A leucine lying between two glutamates, on a strand open to backbone pairing, marked this site on a bacterial putative ATP-dependent zinc protease domain-containing protein. The sequence used may represent a single domain of that protein.

Target: MSASECIGWREWARLPELGIDAIKVKVDTGARTSALHAFEVKTFMQDGREWVRFRIHPLQNNTELECECVCPVLDRRQVSDSGGHREERVVIQADIEMGGRRWPIEITLTDRETMKFRMLLGRTAMKGLHVDPQASFLLGGNQRESL

Starting minibinder, 64 residues: QPIRPYRFKNGRPPSERLNRYLNHPRAKVGTRRYRDAKGNVIVEISVTIDGKTQVFPSIVGKAQ

All structures and outcomes described here were computed predictions, and none was measured at the bench.

In the starting design, the binder's first strand ran alongside the target strand, with backbone hydrogen bonds from binder Arg7 to target Glu66 and from binder Lys9 to target Glu64. Binder Tyr6, Phe8, Leu22 and Ile45 gathered around the intervening target Leu65. Each mutant was compared with the baseline, meaning the best design up to that point, and its substitutions were carried forward only where stated.

The first mutant changed binder Tyr6 to Leu, replacing a first-strand ring that rested against target Pro58, Leu65 and Cys67. Predicted affinity stayed about level. The leucine touched only Pro58 and the binder shifted on the target, a rearrangement that may have made up for the lost packing.

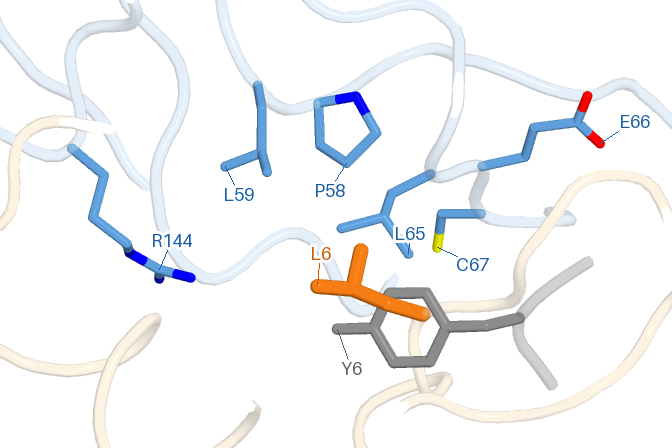
Binder Tyr6 to Leu, with the old side chain in gray, the new one in orange, and target residues including Pro58, Leu65 and Cys67 in blue. Each close-up shows one of several predicted models, with close polar atoms joined by dashes; a bond that most other predictions lack is treated as absent in the text.

Tyr6 to Leu was next combined with Arg33 to Ile and Val43 to Leu. On the binder's second and third strands, Arg33 had formed a salt bridge with target Glu64 and Val43 had leaned on the same glutamate. The set was predicted to weaken binding. Leu6 met target Leu65 and Cys67, and Leu43 reached Asn62 and Glu64, but the salt bridge was gone and binder Leu22 left target Leu65. Either loss could have contributed.

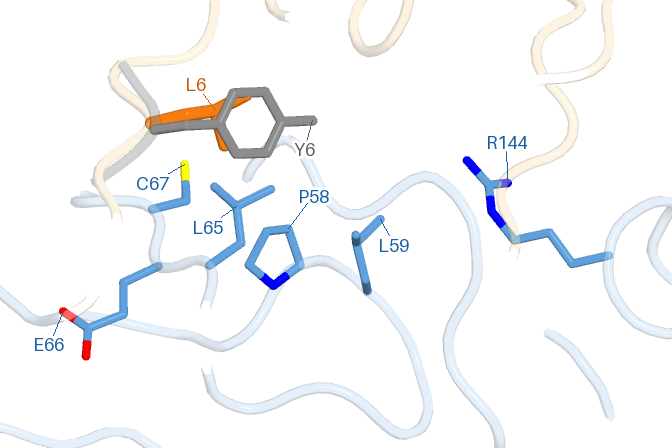
Binder Tyr6 to Leu beside target Pro58, Leu65 and Cys67.

Another mutant carried Asn19 to Arg, Thr31 to Ser and Arg33 to Ile. Binder Asn19, in the helix, had no lasting target contact, whereas Thr31 and Arg33 both engaged target Glu64. Predicted affinity fell sharply, and the binder could not be placed reliably. Altering both neighbors of Glu64 may have loosened that end of the interface, although the helix substitution could not be excluded.

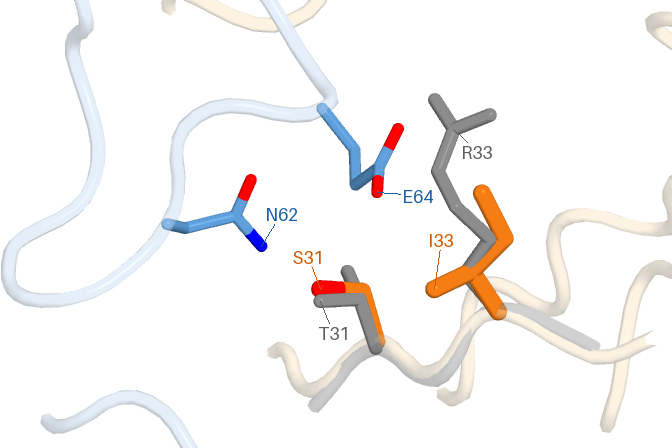
Binder Arg33 to Ile and Thr31 to Ser, laid onto the baseline pose near target Asn62 and Glu64.

Arg7 to Lys kept the positive charge of a binder residue whose backbone bonded to target Glu66. The substitution was predicted to be harmful, and no dependable pose emerged. Lysine can make the same backbone bonds, so that contact did not explain the result.

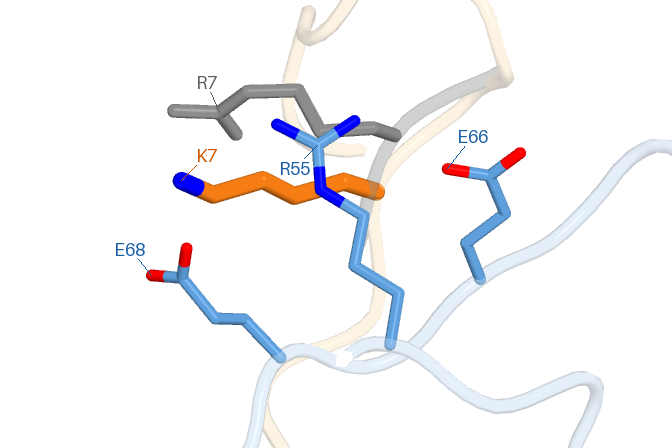
Binder Arg7 to Lys near target Arg55, Glu66 and Glu68.

Pro5 to Thr altered a residue in the binder's first strand that only grazed target Glu66, Cys67 and Glu68. Predicted affinity rose greatly, and this mutant became the baseline. Thr5 formed a backbone hydrogen bond with target Glu68, binder Ile3 formed another with Val70, and binder Pro2 settled against Cys71. Proline lacks the amide hydrogen used in strand pairing, so its replacement probably let the pairing extend. The gain came even though binder Arg33 and Val43 let go of target Glu64.

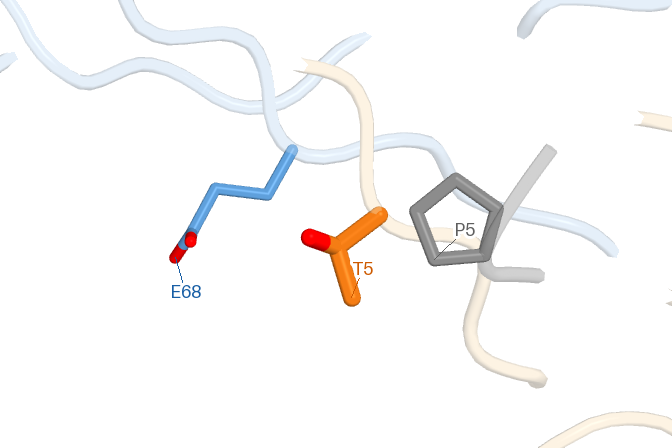
Binder Pro5 to Thr opposite target Glu68.

On the binder's second strand, Lys28 to His replaced a side chain that brushed target Arg14 and Asp21. It was predicted to be harmless but offered no advantage. The histidine lay against Asp21 and hydrogen-bonded to it, a bond that may have been worth little in competition with water.

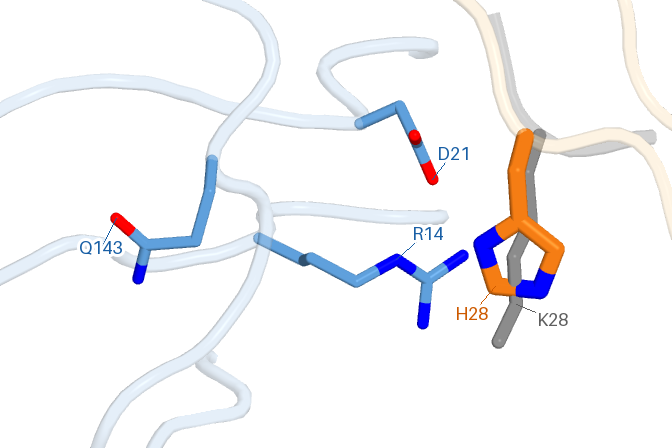
Binder Lys28 to His near target Arg14, Asp21 and Gln143.

Thr5 to Ser, Lys9 to Leu and Leu22 to Phe were made together. Binder Thr5 and Lys9 had paired with the target backbone at Glu68 and Glu64, and Leu22 had reached from the helix to target Leu65. The combination was predicted to weaken binding severely and gave no trustworthy pose. Serine's lower preference for strands or crowding by phenylalanine might have contributed, but the three effects could not be separated.

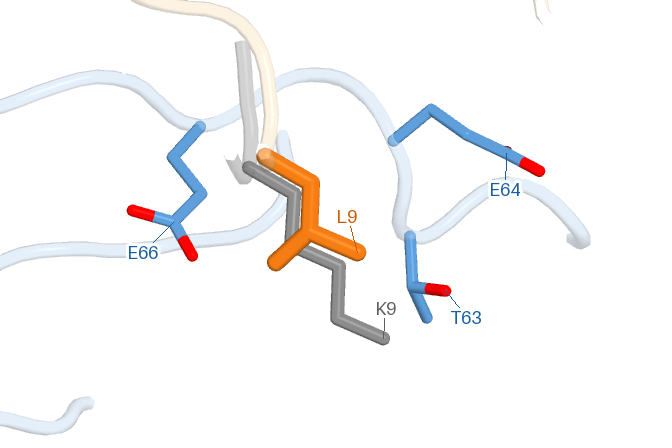
Binder Lys9 to Leu beside target Thr63, Glu64 and Glu66.

The next mutant joined Phe8 to His, Lys28 to Ala and Ile45 to Phe. Binder Phe8 had covered target Glu64 and Leu65, Ile45 had also met Leu65, and Lys28 had skimmed Arg14 and Asp21. A large fall in predicted affinity followed. His8 hydrogen-bonded to Glu64 but left Leu65, Phe45 contacted Leu59 and Leu65, and Ala28 scarcely reached Asp21. Disturbed hydrophobic packing around target Leu65 was a plausible cause, though no substitution was isolated.

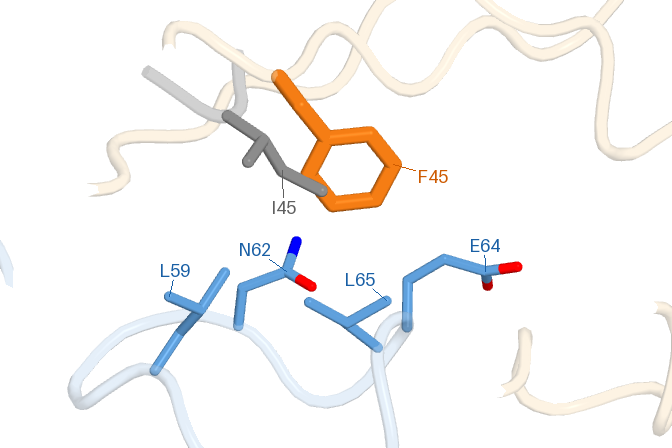
Binder Ile45 to Phe among target Leu59, Asn62, Glu64 and Leu65.

Lys28 to Arg, Arg33 to Ile and Ser46 to Arg came as a set. Of these binder positions, only Lys28 had even a light contact in the baseline, with target Arg14 and Asp21. Predicted affinity was essentially unchanged. Arg28 lay more closely against both, Ile33 grazed target Asn61, and Arg46 found no steady partner, while binder Phe8 lost target Glu64. Gains and costs may have canceled.

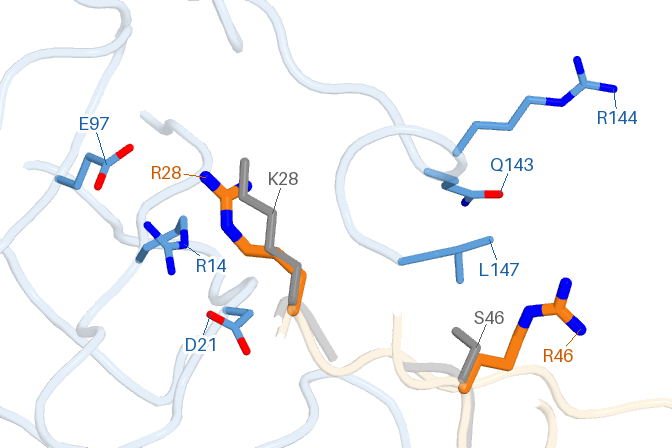
Binder Lys28 to Arg and Ser46 to Arg near target Arg14, Asp21 and Arg144.

Near the binder's amino terminus, Pro2 to Phe enlarged a loop residue nestled against target Glu17, Leu18 and Cys71. The substitution was predicted to be harmless, with no clear benefit. The ring kept those contacts and added target Ala94, suggesting that proline already supplied the useful packing there.

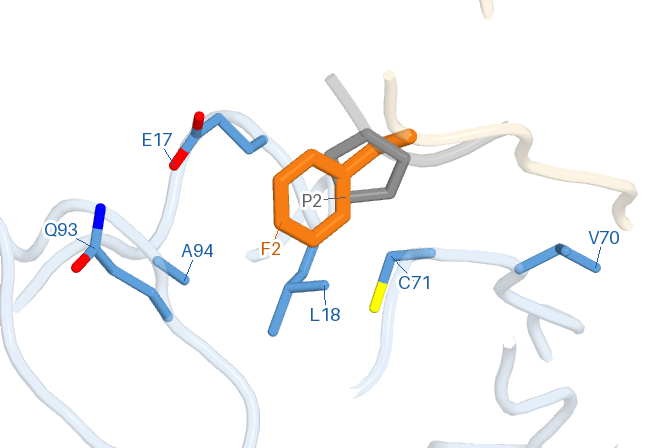
Binder Pro2 to Phe among target Glu17, Leu18, Cys71 and Ala94.

Ser46 to Gln changed a residue on the binder's third strand that had no persistent contact with the target. Predicted affinity held steady. Glutamine likewise stayed out of the interface, which probably explained the lack of effect.

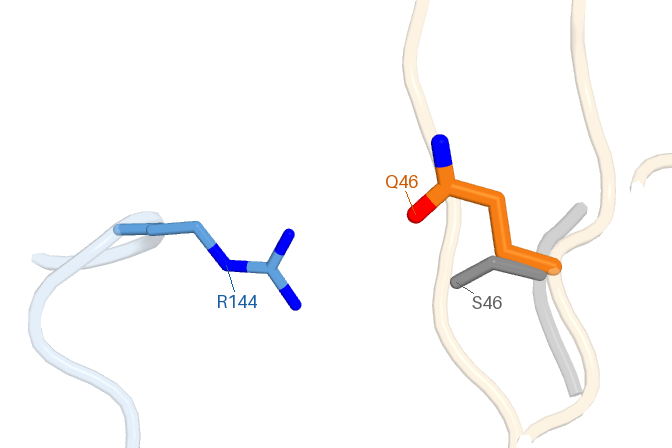
Binder Ser46 to Gln with target Arg144.

Tyr6 to Leu was then made in the baseline containing Thr5, where the tyrosine lay over target Leu65 and Cys67. Predicted affinity fell. Leucine retained both partners, but binder Leu22 lost target Leu65, Val29 lost its backbone bond to target Asp21, and Thr31 left target Leu59. With its longer strand pairing, this binder may have been less able than the starting design to adjust to a smaller side chain.

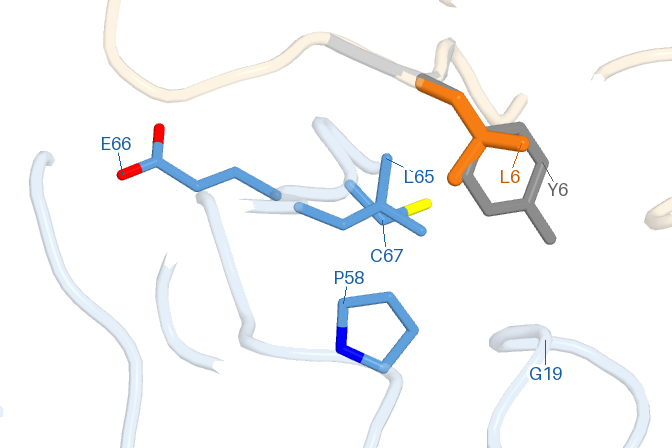
Binder Tyr6 to Leu near target Gly19, Pro58, Leu65 and Cys67.

Val43 to Phe placed a ring at a binder position that had only just reached target Asn62. This was predicted to weaken binding. Phe43 pressed against target Asn62 and Glu64, while binder Thr31 lost its hydrogen bond and packing with Asn62 and Phe8 lost Glu64. The bulky ring appeared to gain its contacts by displacing those of its neighbors.

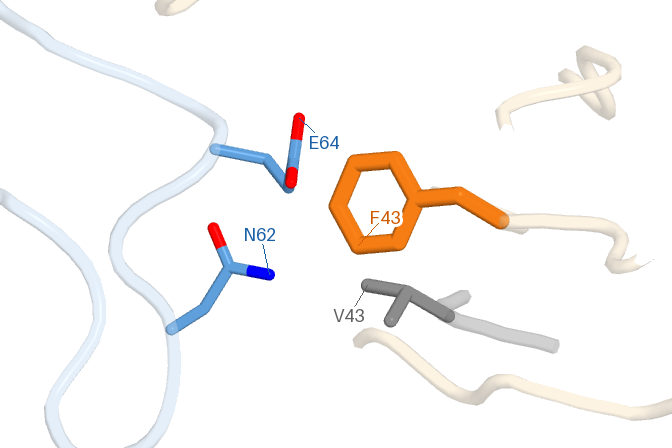
Binder Val43 to Phe beside target Asn62 and Glu64.

Lys28 to Arg was also made alone, at the binder position in glancing contact with target Arg14 and Asp21. It was predicted to be helpful and joined Thr5 in the baseline. Arg28 rested against both residues, and its broad guanidinium group near Asp21 may have outweighed repulsion from Arg14. In the earlier triple mutant, Ile33, Arg46 or both had apparently masked this benefit.

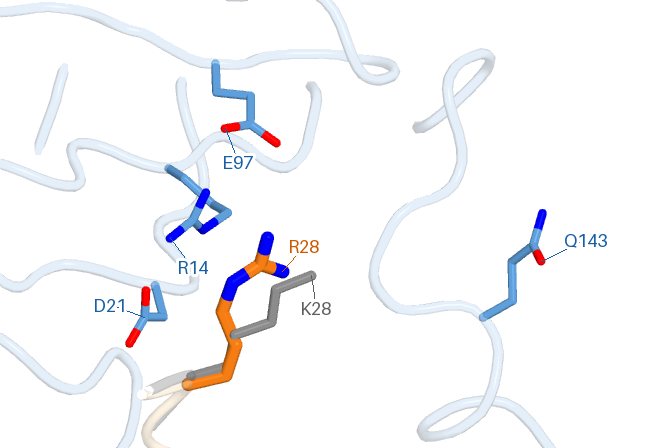
Binder Lys28 to Arg near target Arg14, Asp21 and Glu97.

With Arg28 in place, Tyr6 to Leu again removed the binder ring that covered target Leu65 and Cys67. The substitution was predicted to be harmful. Leucine kept both contacts and binder Arg28 gained a salt bridge with target Asp21, yet binder Leu22 once more parted from Leu65. The result supported the idea that the more extensively paired strand was better seated with tyrosine.

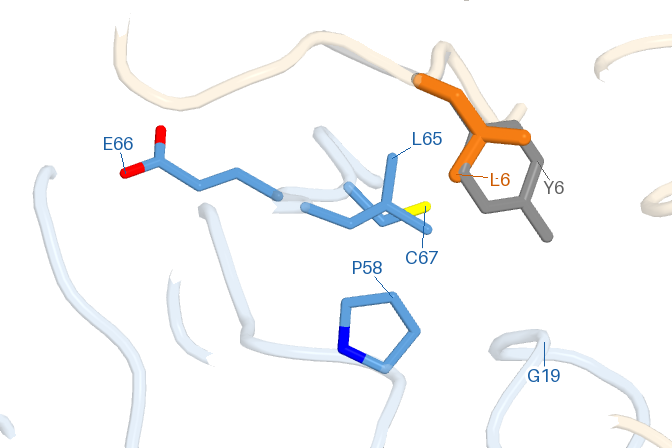
Binder Tyr6 to Leu with target Pro58, Leu65, Glu66 and Cys67.

Arg28 to Asp reversed the charge of the binder residue lying against target Arg14 and Asp21. Predicted affinity fell. Asp28 formed a salt bridge with target Arg144, but it gave up the arginine's packing and brought a negative charge close to Asp21. Those costs likely exceeded the value of the new bridge.

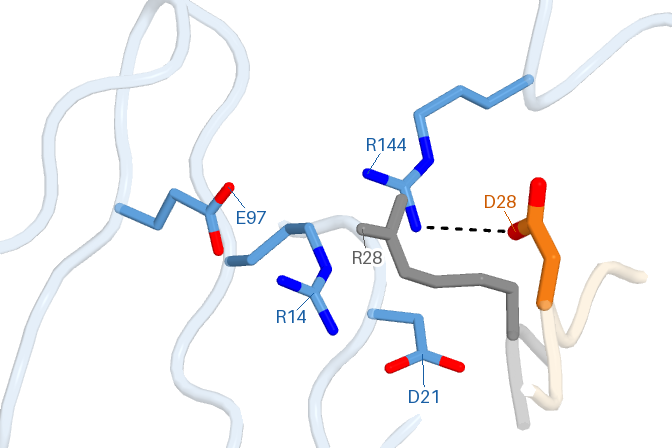
Binder Arg28 to Asp among target Arg14, Asp21, Glu97 and Arg144.

Arg4 to Glu was combined with Thr31 to Ser and Val43 to Ile. Binder Arg4 had hydrogen-bonded to the backbone of target Pro16 while lying across Leu18, Gly19 and Cys67. Thr31 had engaged target Leu59, Asn61 and Asn62, and Val43 had brushed Asn62. The mutant was predicted to weaken binding greatly. Glu4 bonded to the Gly19 backbone instead of Pro16, Ser31 kept only Leu59, and Ile43 met Glu64, while binder Ile45 left target Leu65. Losses at both ends of the interface probably added up.

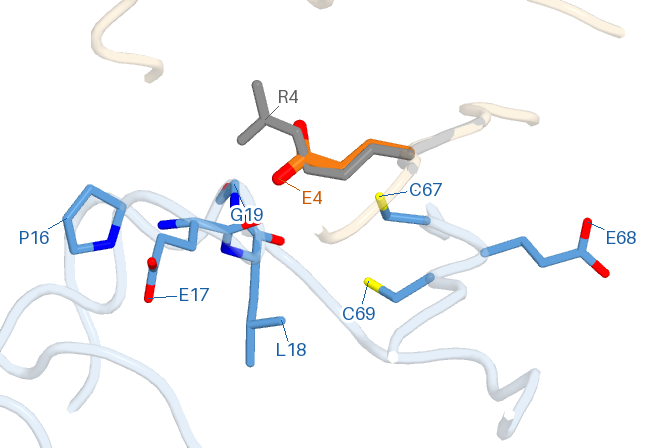
Binder Arg4 to Glu near target Pro16, Leu18, Gly19 and Cys67.

Thr31 to Asn, Arg33 to Thr and Val43 to Leu altered the binder face opposite the target loop from Leu59 to Glu64. Thr31 had touched Leu59 and Asn61 and hydrogen-bonded to Asn62, Val43 had grazed Asn62, and Arg33 had no stable partner. Together they were predicted to strengthen binding, and all three entered the baseline. Asn31 kept Leu59 and hydrogen-bonded to Asn61, Leu43 lay against Asn62 and Glu64, and Thr33 skimmed Asn62. Binder Arg4 and Lys9 gained hydrogen bonds to target Glu17 and Thr63, although some packing was lost, including that of binder Leu22. A better overall fit to the loop seemed likely, but no single substitution could be credited.

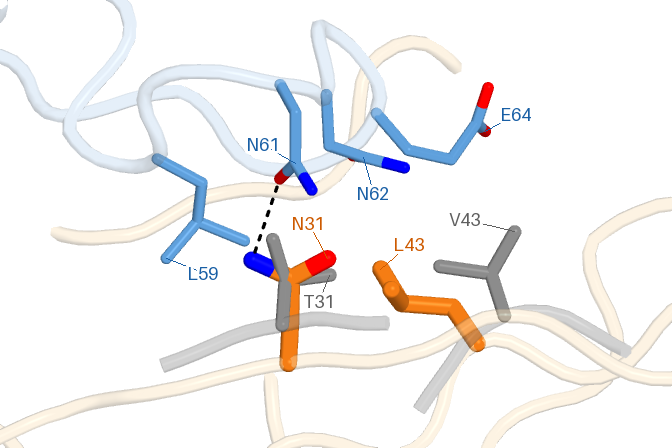
Binder Thr31 to Asn and Val43 to Leu beside target Leu59, Asn61, Asn62 and Glu64.

Arg4 to Asp replaced a binder side chain that now bonded to the backbones of target Pro16 and Glu17 and stretched over Leu18, Gly19 and Cys67. Predicted affinity fell steeply. Asp4 retained only Cys67, and binder Asn31 traded its bond to target Asn61 for one to the Gln60 backbone. A short carboxylate cannot donate hydrogen bonds to backbone carbonyls as arginine does, which probably accounted for much of the loss.

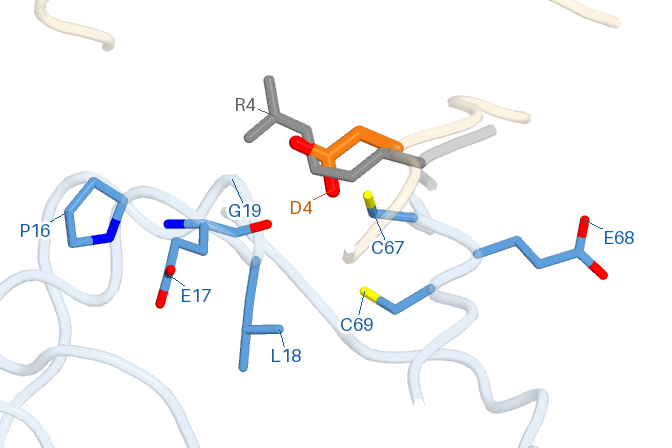
Binder Arg4 to Asp near target Pro16, Glu17, Leu18 and Cys67.

The best design overall carried Pro5 to Thr, Lys28 to Arg, Thr31 to Asn, Arg33 to Thr and Val43 to Leu. Its predicted affinity was far above that of the starting design, and its interface was modeled with confidence.

Final design: QPIRTYRFKNGRPPSERLNRYLNHPRARVGNRTYRDAKGNVILEISVTIDGKTQVFPSIVGKAQ

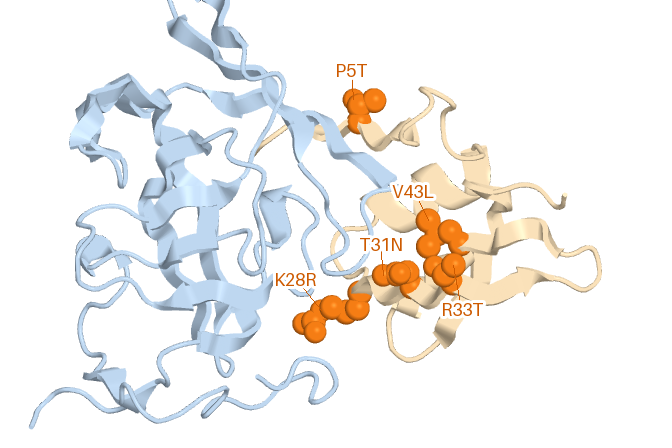
The whole final complex, with the target in pale blue, the binder in pale orange and the side chains that differ from the start as orange spheres.

Above all, the predictions favored a binder strand that paired with target Val70, Glu68, Glu66 and Glu64 through the backbone of binder positions 3, 5, 7 and 9. Position 5 was better served by threonine, with its free amide hydrogen, than by proline, and position 7 by arginine than by lysine. Among the intervening side chains, they favored a long hydrogen-bond donor, Arg4, reaching the target backbone at Pro16 and Glu17, and the aromatic Tyr6 over target Leu65, probably aided by Phe8. Beyond that strand, they preferred binder Arg28 beside target Arg14 and Asp21, and Asn31, Thr33 and Leu43 as a group facing the target loop around Asn62. Binder positions 2 and 46 tolerated the substitutions tried. The predictions argued against acidic residues at binder positions 4 and 28, phenylalanine at 43, leucine at 6 once the pairing was extended, and proline where the strand had to donate a backbone hydrogen bond.